The target was an Hsp20/alpha crystallin family protein from Phycisphaerae.

Target sequence: MPIETASEGLFGHLGRGAGKMTDPLQKGFVVYSSDTWTPNVNLYETPASYFVCVDLAGVDKEKIDVEVVNQRLTLKGSRLVPSPDFPDVPGESDPAQKRARVHLMEIDHGPFSRVVELPPDANRDGIVANYRQGMLWIEIPRT

Starting antibody Fv: VH: EVQLQQSGAELVKPGASVKLSCTASGFTFTNYIMHWVKQRPEQGLEWIGRITPSNGTTRYDPKFQGKATITADTSSNSAYLQVSSLTSEDTAVYYCARHYFLDTYFDYWGQGTSVTVSS VL: DIQMTQTTSSLSASLGDRVTISCRASQDIIGFLNWYQQKPDGTVKLLIYYADDLYSGVPSRFSGSGSGTDYSLTISNLEQEDVATYFCQQHFGGIWTFGGGTKLEIK

Co-folded model of the target and the binder:
Amino acid sequence: MPIETASEGLFGHLGRGAGKMTDPLQKGFVVYSSDTWTPNVNLYETPASYFVCVDLAGVDKEKIDVEVVNQRLTLKGSRLVPSPDFPDVPGESDPAQKRARVHLMEIDHGPFSRVVELPPDANRDGIVANYRQGMLWIEIPRT
Amino acid sequence: EVQLQQSGAELVKPGASVKLSCTASGFTFTNYIMHWVKQRPEQGLEWIGRITPSNGTTRYDPKFQGKATITADTSSNSAYLQVSSLTSEDTAVYYCARHYFLDTYFDYWGQGTSVTVSS
Amino acid sequence: DIQMTQTTSSLSASLGDRVTISCRASQDIIGFLNWYQQKPDGTVKLLIYYADDLYSGVPSRFSGSGSGTDYSLTISNLEQEDVATYFCQQHFGGIWTFGGGTKLEIK
Repeated sequence: MPIETASEGLFGHLGRGAGKMTDPLQKGFVVYSSDTWTPNVNLYETPASYFVCVDLAGVDKEKIDVEVVNQRLTLKGSRLVPSPDFPDVPGESDPAQKRARVHLMEIDHGPFSRVVELPPDANRDGIVANYRQGMLWIEIPRT
Repeated sequence: EVQLQQSGAELVKPGASVKLSCTASGFTFTNYIMHWVKQRPEQGLEWIGRITPSNGTTRYDPKFQGKATITADTSSNSAYLQVSSLTSEDTAVYYCARHYFLDTYFDYWGQGTSVTVSS
Repeated sequence: DIQMTQTTSSLSASLGDRVTISCRASQDIIGFLNWYQQKPDGTVKLLIYYADDLYSGVPSRFSGSGSGTDYSLTISNLEQEDVATYFCQQHFGGIWTFGGGTKLEIK
């Protein structure tokens, strides 16, 4: 029965604040959410070109996919969780005492997807992308 | 190892066409945009155009619109440049170069193909 | 059309010198500028991108600078292997345009 699920559907996934249970006596109504996160975007217009700026800090450049089809700019990829190798506690042998506890996790990670609708005069043939300093800049010349 | 292997030198007659090839190895071809650059004897570099092999889209310098045609074949990891209606002005070395789609520069260039147009 | 001008077509310098090669755009290109080296055998290599970023493996004696319409490539402590022709290249608007080149010779 995939139409409803319990309170564990209120999972600690990052940035997913839209799921709500408005009827607590009805068990298991689960709001299905995307397993992907959506990067923030600015879209600029100049006389010659549109510019899209995407916040992809910490994303491996080689894991970014950019495509324009039917005046839609699609961005996909994945961001690893910032998970450093935490040092062992000296003298501690209990494995449970060596695990990191999470108190706050707000940085989105895992697969991402974003679609940006482009104006009709955007010319995909001249698209130029530049990932630098955690920002993806995309220039799309106007026809 | 990254390689862009270009086809051999061409001697062609005026009015004919020539098709040059550039075969890639050692990298994921569809992650790169392929460019063609012309250099006449004792002259500078001229950008001809580019192709995005993953979807076949092209863009040309206006001076080469209608003169040059760029194509790609992802099954053979190859880009091609066809130059039509050859004149003495087309005598040049032609380079291919790769451009990672998230960068803005040509980080690897082929060895060049010499084309000589003579009667 | 954006035109790229390298006013100095040829430059002679001595080993150990500091040389500067200029490149001017016909309009603001907002730092969308690369520098390439072409050796006498025809081999072309990237040196600088985005006006002042040094490409991996390029010696630190190469540096780029500039903004707007005016850009420069500087070679400090000139070496014999630096004998080459240097080209700037802009890419604003999705059209790539090279400058005319500056041939560097050791006297």

All structures and effects described here were computed, and none was measured in an experiment.

## Design 1: heavy Y100N

Heavy Y100N (numbering runs sequentially along each chain) replaced a CDR-H3 tyrosine that lay against target Lys61 and Glu62 and hydrogen-bonded to the Lys61 backbone. Predicted affinity decreased, and the starting antibody remained the baseline. Asn100 made no lasting contact, probably because it was too short to reach this helical patch. New packing by heavy Phe101 and light Phe32 did not compensate.

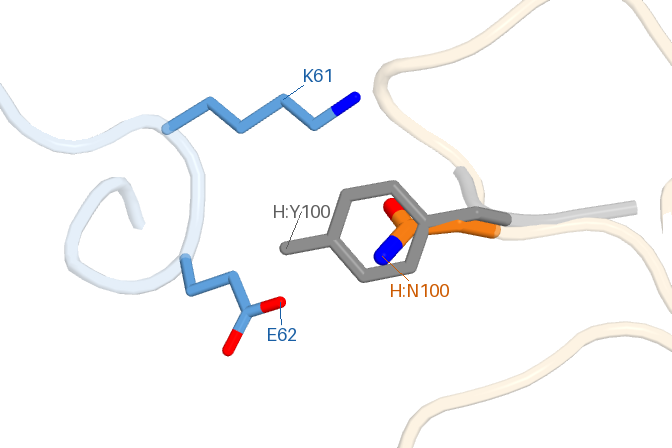
Heavy Y100N, with the old side chain in gray, the new one in orange, and target Lys61 and Glu62 in blue. Here and below, any dashes link polar atoms that lie close in one sampled model; only those that persist from model to model count as bonds in the text.

## Design 2: heavy Y100R / light G94K

Two positive charges were introduced, one in place of the heavy Tyr100 ring on target Lys61 and Glu62, the other at light Gly94 in CDR-L3, which grazed target Gly126, Val128, Glu139 and Pro141. Computed binding went down sharply, and neither replacement was kept. The complex could not be modelled reliably. Repulsion between heavy Arg100 and target Lys61, or crowding by light Lys94, may have been responsible.

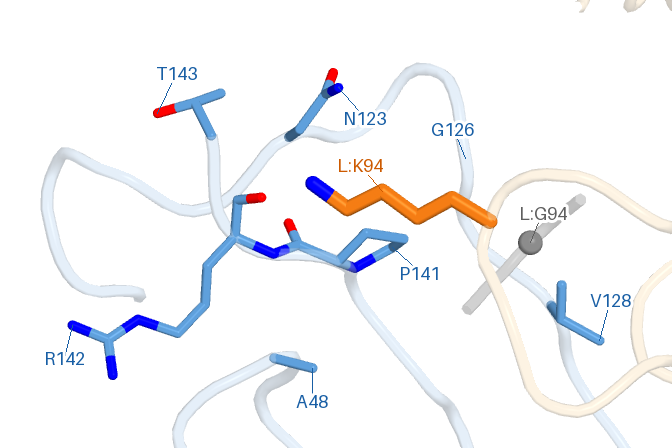
Light G94K laid onto the earlier pose, near target Gly126, Val128 and Pro141.

## Design 3: light G93P

Light G93P altered a CDR-L3 glycine whose backbone hydrogen-bonded to target Glu139. The modelled interface deteriorated severely, so glycine stayed. There was no trustworthy pose to inspect, but proline lacks an amide hydrogen and restricts the backbone, and either property could have disrupted the bond.

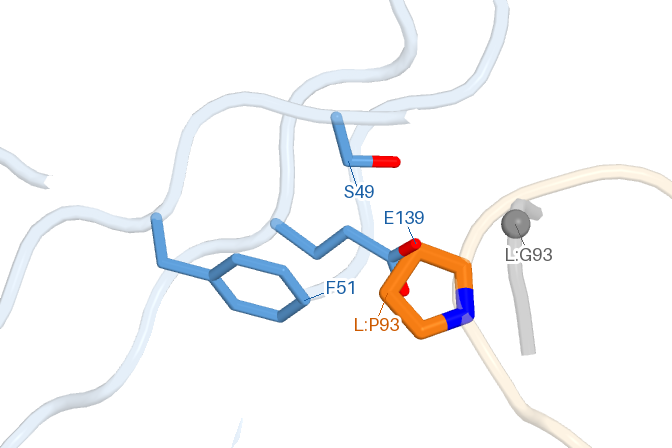
Light G93P laid onto the earlier pose, beside target Ser49, Phe51 and Glu139.

## Design 4: heavy F101Y

Heavy F101Y added a hydroxyl to the CDR-H3 ring that rested on target Val66. Predicted affinity increased, and this design became the baseline. Tyr101 preserved the packing and formed hydrogen bonds to the backbone of target Ile64 and Val66. The hydroxyl probably satisfied exposed backbone groups at the start of this strand, outweighing the lost contact between heavy Arg59 and target Asp125.

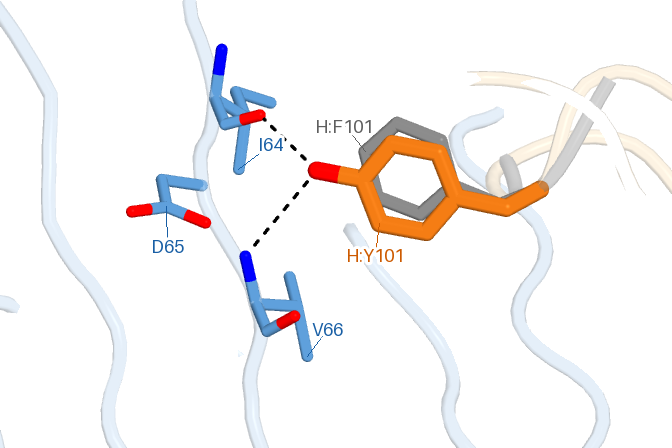
Heavy F101Y with target Ile64, Asp65 and Val66.

## Design 5: heavy N55D/Y101F

Heavy Asn55 in CDR-H2, which only brushed target Arg124, became aspartate, while heavy Tyr101 lost the hydroxyl bonded to target Ile64 and Val66. Computed binding went down by a large margin, and the baseline was retained.

Asp55 formed a salt bridge with target Arg124, and Phe101 kept only its packing on Val66. The missing hydrogen bonds probably contributed. However, the loss exceeded the earlier gain from tyrosine, so Asp55 may have carried a cost despite its salt bridge.

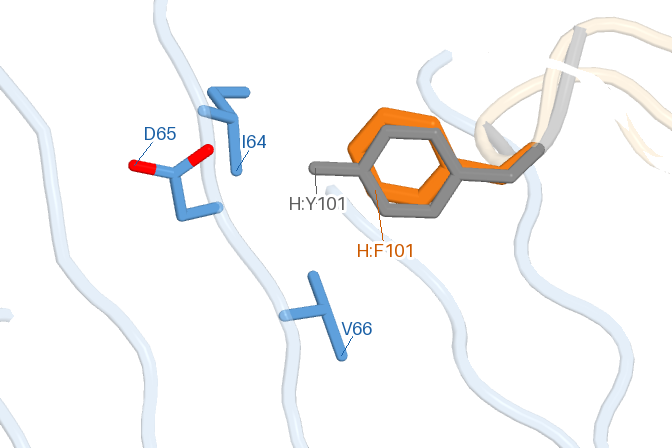
Heavy Y101F with target Ile64, Asp65 and Val66.

## Design 6: heavy T57V/Y101G

Valine replaced heavy Thr57, a CDR-H2 residue in marginal contact with target Arg124 and Asp125, and glycine replaced heavy Tyr101, the partner of target Ile64 and Val66. Predicted affinity decreased steeply, and both replacements were dropped. No dependable pose emerged. Removing the ring and loosening CDR-H3 was a plausible cause, although the effect of valine was not isolated.

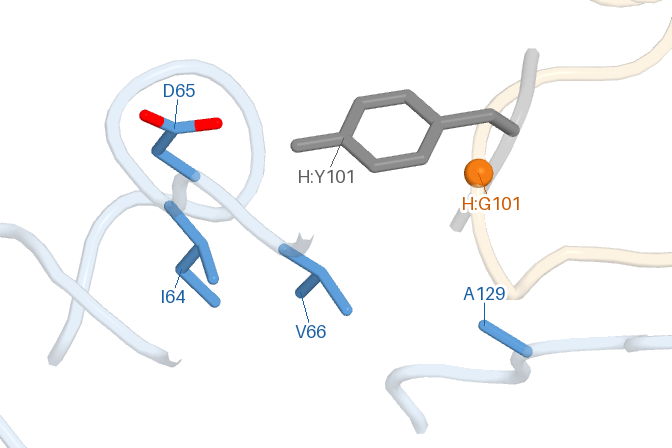
Heavy Y101G laid onto the earlier pose, with target Ile64, Asp65, Val66 and Ala129.

## Design 7: heavy Y100R

Heavy Y100R was made alone, on a baseline in which Tyr100 leaned against target Lys61. The modelled interface deteriorated greatly, and tyrosine was retained. The antibody could not be placed with confidence, perhaps because arginine brought a like charge close to Lys61. Since neutral asparagine had also fared poorly, the aromatic ring itself seemed to matter.

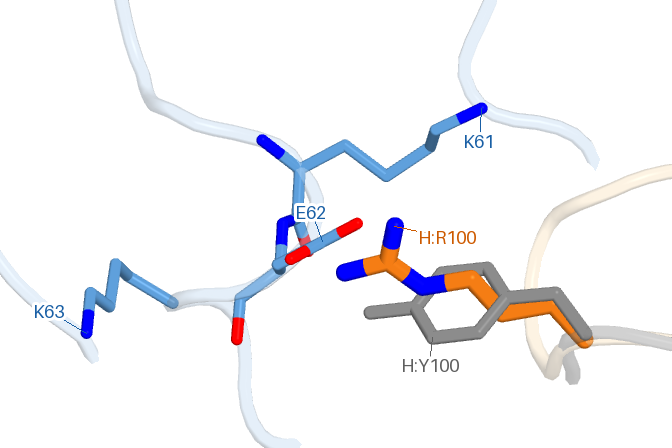
Heavy Y100R laid onto the earlier pose, beside target Lys61, Glu62 and Lys63.

## Design 8: heavy L102A/D103E

Two CDR-H3 neighbours changed together. Heavy Leu102 had nestled against target Lys61, Ile64 and Val66 and shared a backbone hydrogen bond with Tyr131, while heavy Asp103 had formed a salt bridge with Lys61. Computed binding went far down, leaving the baseline unchanged and yielding no reliable complex. Alanine may have left a hydrophobic gap, or the longer glutamate may have misplaced the charge.

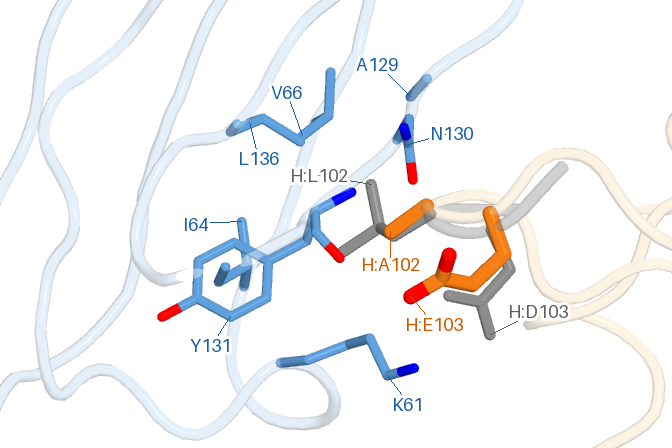
Heavy L102A/D103E laid onto the earlier pose, with target Lys61, Ile64, Val66 and Tyr131.

## Design 9: light I30L/F92M

In the baseline, light Ile30 in CDR-L1 contacted target Phe51, and light Phe92 in CDR-L3 contacted target Ala48. With leucine and methionine in their places, the modelled interface improved, and both were carried forward. Yet Leu30 only skimmed target Phe51, and Met92 scarcely reached target Glu139. The contacts did not explain the gain, and neither replacement could be credited alone.

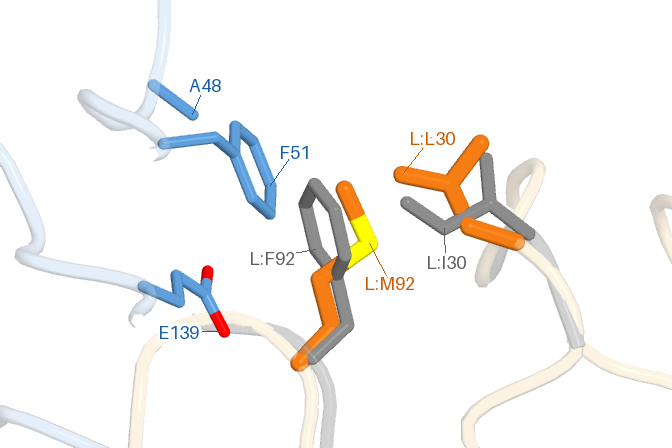
Light I30L/F92M with target Ala48, Phe51 and Glu139.

## Design 10: heavy N31R / light H91Y

Arginine replaced heavy Asn31 in CDR-H1, which had no stable partner, and tyrosine replaced light His91 in CDR-L3, which lightly touched target Val128 and Glu139. Computed binding went up, and the pair entered the baseline.

Arg31 formed a salt bridge with target Asp65 and a hydrogen bond to the Ile64 backbone. Tyr91 settled against target Val128 as light Trp96 lost that contact. Heavy Tyr100 regained its bond to the target Lys61 backbone, while heavy Leu102 stopped packing against that residue. The new charge pair, the new ring contact or both may have helped.

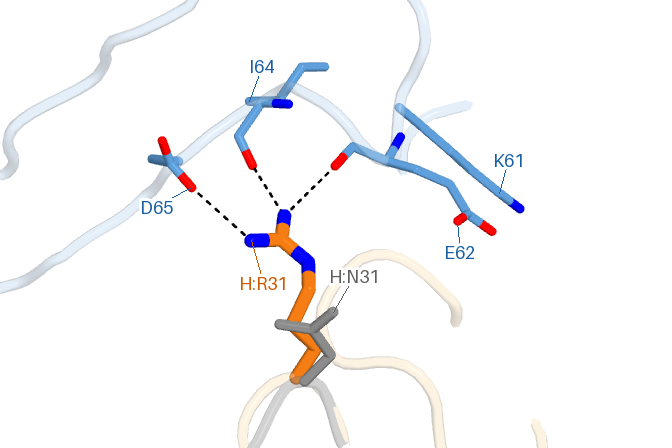
Heavy N31R with target Lys61, Glu62, Ile64 and Asp65.

## Design 11: heavy R31N/T104S

Heavy Arg31, bonded to target Ile64 and Asp65, reverted to asparagine, and heavy Thr104 in CDR-H3, which sat against target Asn130, became serine. Predicted affinity decreased, so the baseline stood. Asn31 again lacked a steady partner, whereas Ser104 hydrogen-bonded to the target Ala129 backbone. That bond and some added packing elsewhere were not enough. The result fitted a useful role for Arg31, though losing the threonine methyl could also have mattered.

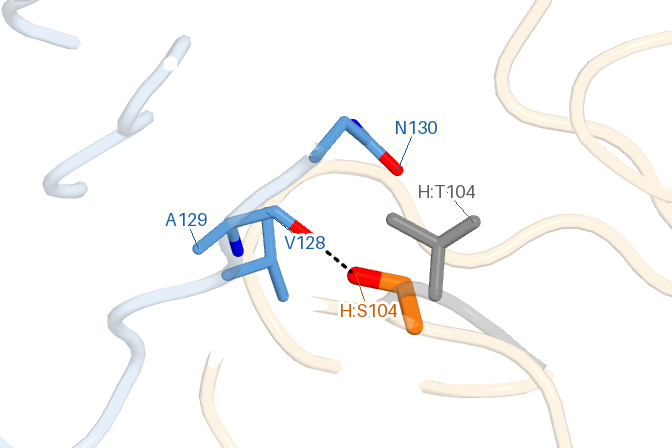
Heavy T104S with target Val128, Ala129 and Asn130.

## Design 12: heavy R50G / light G93I

This design removed the CDR-H2 side chain of heavy Arg50, which hydrogen-bonded to the backbone of target Asp125 and Ile127. It also put isoleucine at light Gly93, whose backbone bonded to target Glu139. The modelled interface deteriorated sharply, and the pair was discarded.

Gly50 had no persistent contact. Ile93 kept the Glu139 bond and touched target Pro141, but light Tyr91 came off target Val128. Losing the arginine's bonds was a likely cause, and the branched isoleucine may also have shifted CDR-L3.

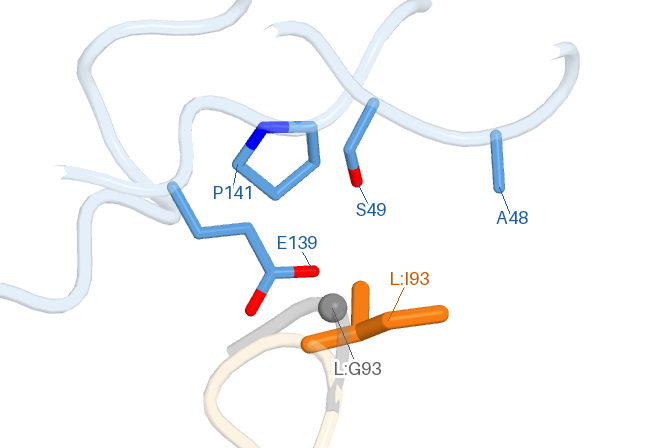
Light G93I with target Ala48, Ser49, Glu139 and Pro141.

## Design 13: heavy T57S / light L30V

Two peripheral side chains were shortened: heavy Thr57, which grazed target Asp125, and light Leu30, which brushed target Phe51. Predicted affinity was essentially unchanged, and neither replacement was adopted. Ser57 hydrogen-bonded to Asp125, Val30 had no steady contact, and light Trp96 returned to target Val128. These shifts may have cancelled out, or each may have mattered little.

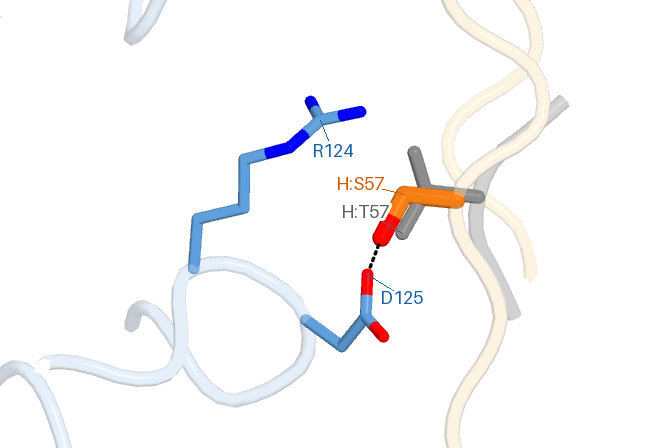
Heavy T57S with target Arg124 and Asp125.

## Design 14: heavy L102F

Heavy L102F enlarged the residue that packed against target Ile64 and Val66 and paired with the Tyr131 backbone. Computed binding stayed about level, so leucine remained. Phe102 kept those interactions and also reached target Lys61, Ala129 and Leu136, but heavy Tyr101 lost both hydrogen bonds to the target backbone. The extra packing apparently came at its neighbour's expense.

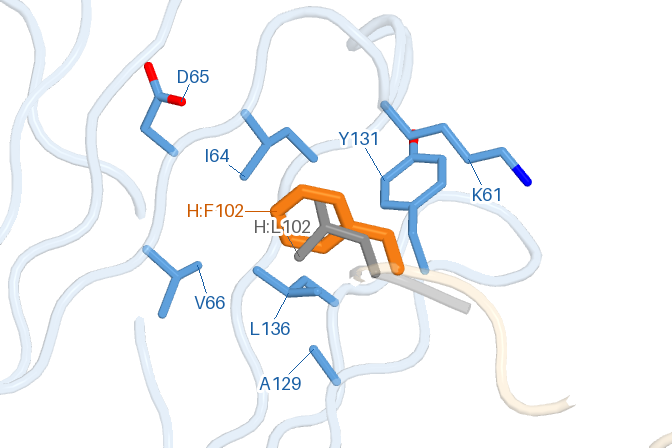
Heavy L102F with target Lys61, Ile64, Val66, Ala129, Tyr131 and Leu136.

## The final design and what the predictions favored

Design 10 was the best overall, with predicted affinity greatly increased over the start. It carried heavy N31R/F101Y and light I30L/H91Y/F92M.

Final sequence: VH: EVQLQQSGAELVKPGASVKLSCTASGFTFTRYIMHWVKQRPEQGLEWIGRITPSNGTTRYDPKFQGKATITADTSSNSAYLQVSSLTSEDTAVYYCARHYYLDTYFDYWGQGTSVTVSS VL: DIQMTQTTSSLSASLGDRVTISCRASQDILGFLNWYQQKPDGTVKLLIYYADDLYSGVPSRFSGSGSGTDYSLTISNLEQEDVATYFCQQYMGGIWTFGGGTKLEIK

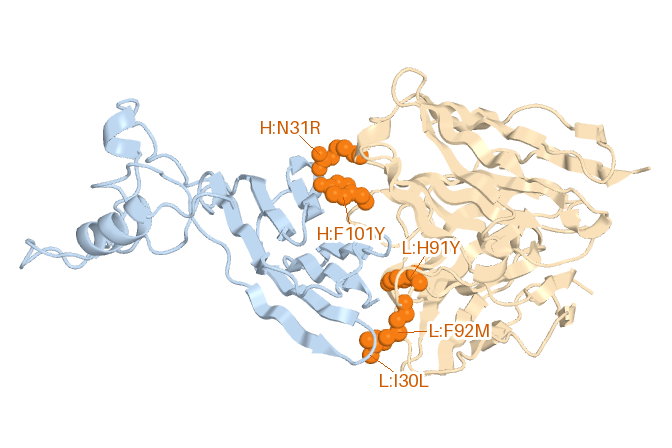
The whole final complex, with the target in pale blue, the binder in pale orange and side chains that differ from the start as orange spheres.

The predictions favored a CDR-H3 fitted to the target stretch from Lys61 to Val66. On the heavy chain, this meant tyrosines at 100 and 101 for packing and backbone hydrogen bonds, leucine or phenylalanine at 102, and Asp103 opposite target Lys61. Heavy Arg31 paired with target Asp65, and heavy Arg50 held the loop at target Asp125 and Ile127, although none of these three charged binder residues was tested alone.

On the light chain, the favored model placed Tyr91 on target Val128 and the Gly93 backbone at target Glu139. Light Phe32 met target Phe51, and light Tyr50 and Asp53 met target Arg132, but these were never varied.

The clearest things to avoid were asparagine or arginine at heavy 100, loss of the hydroxyl at heavy 101, and proline at light 93. Paired replacements that stripped back heavy 50, 101 or 102 were also strongly disfavored. An added contact did not by itself ensure higher predicted affinity, particularly when existing hydrogen bonds to the target backbone were lost.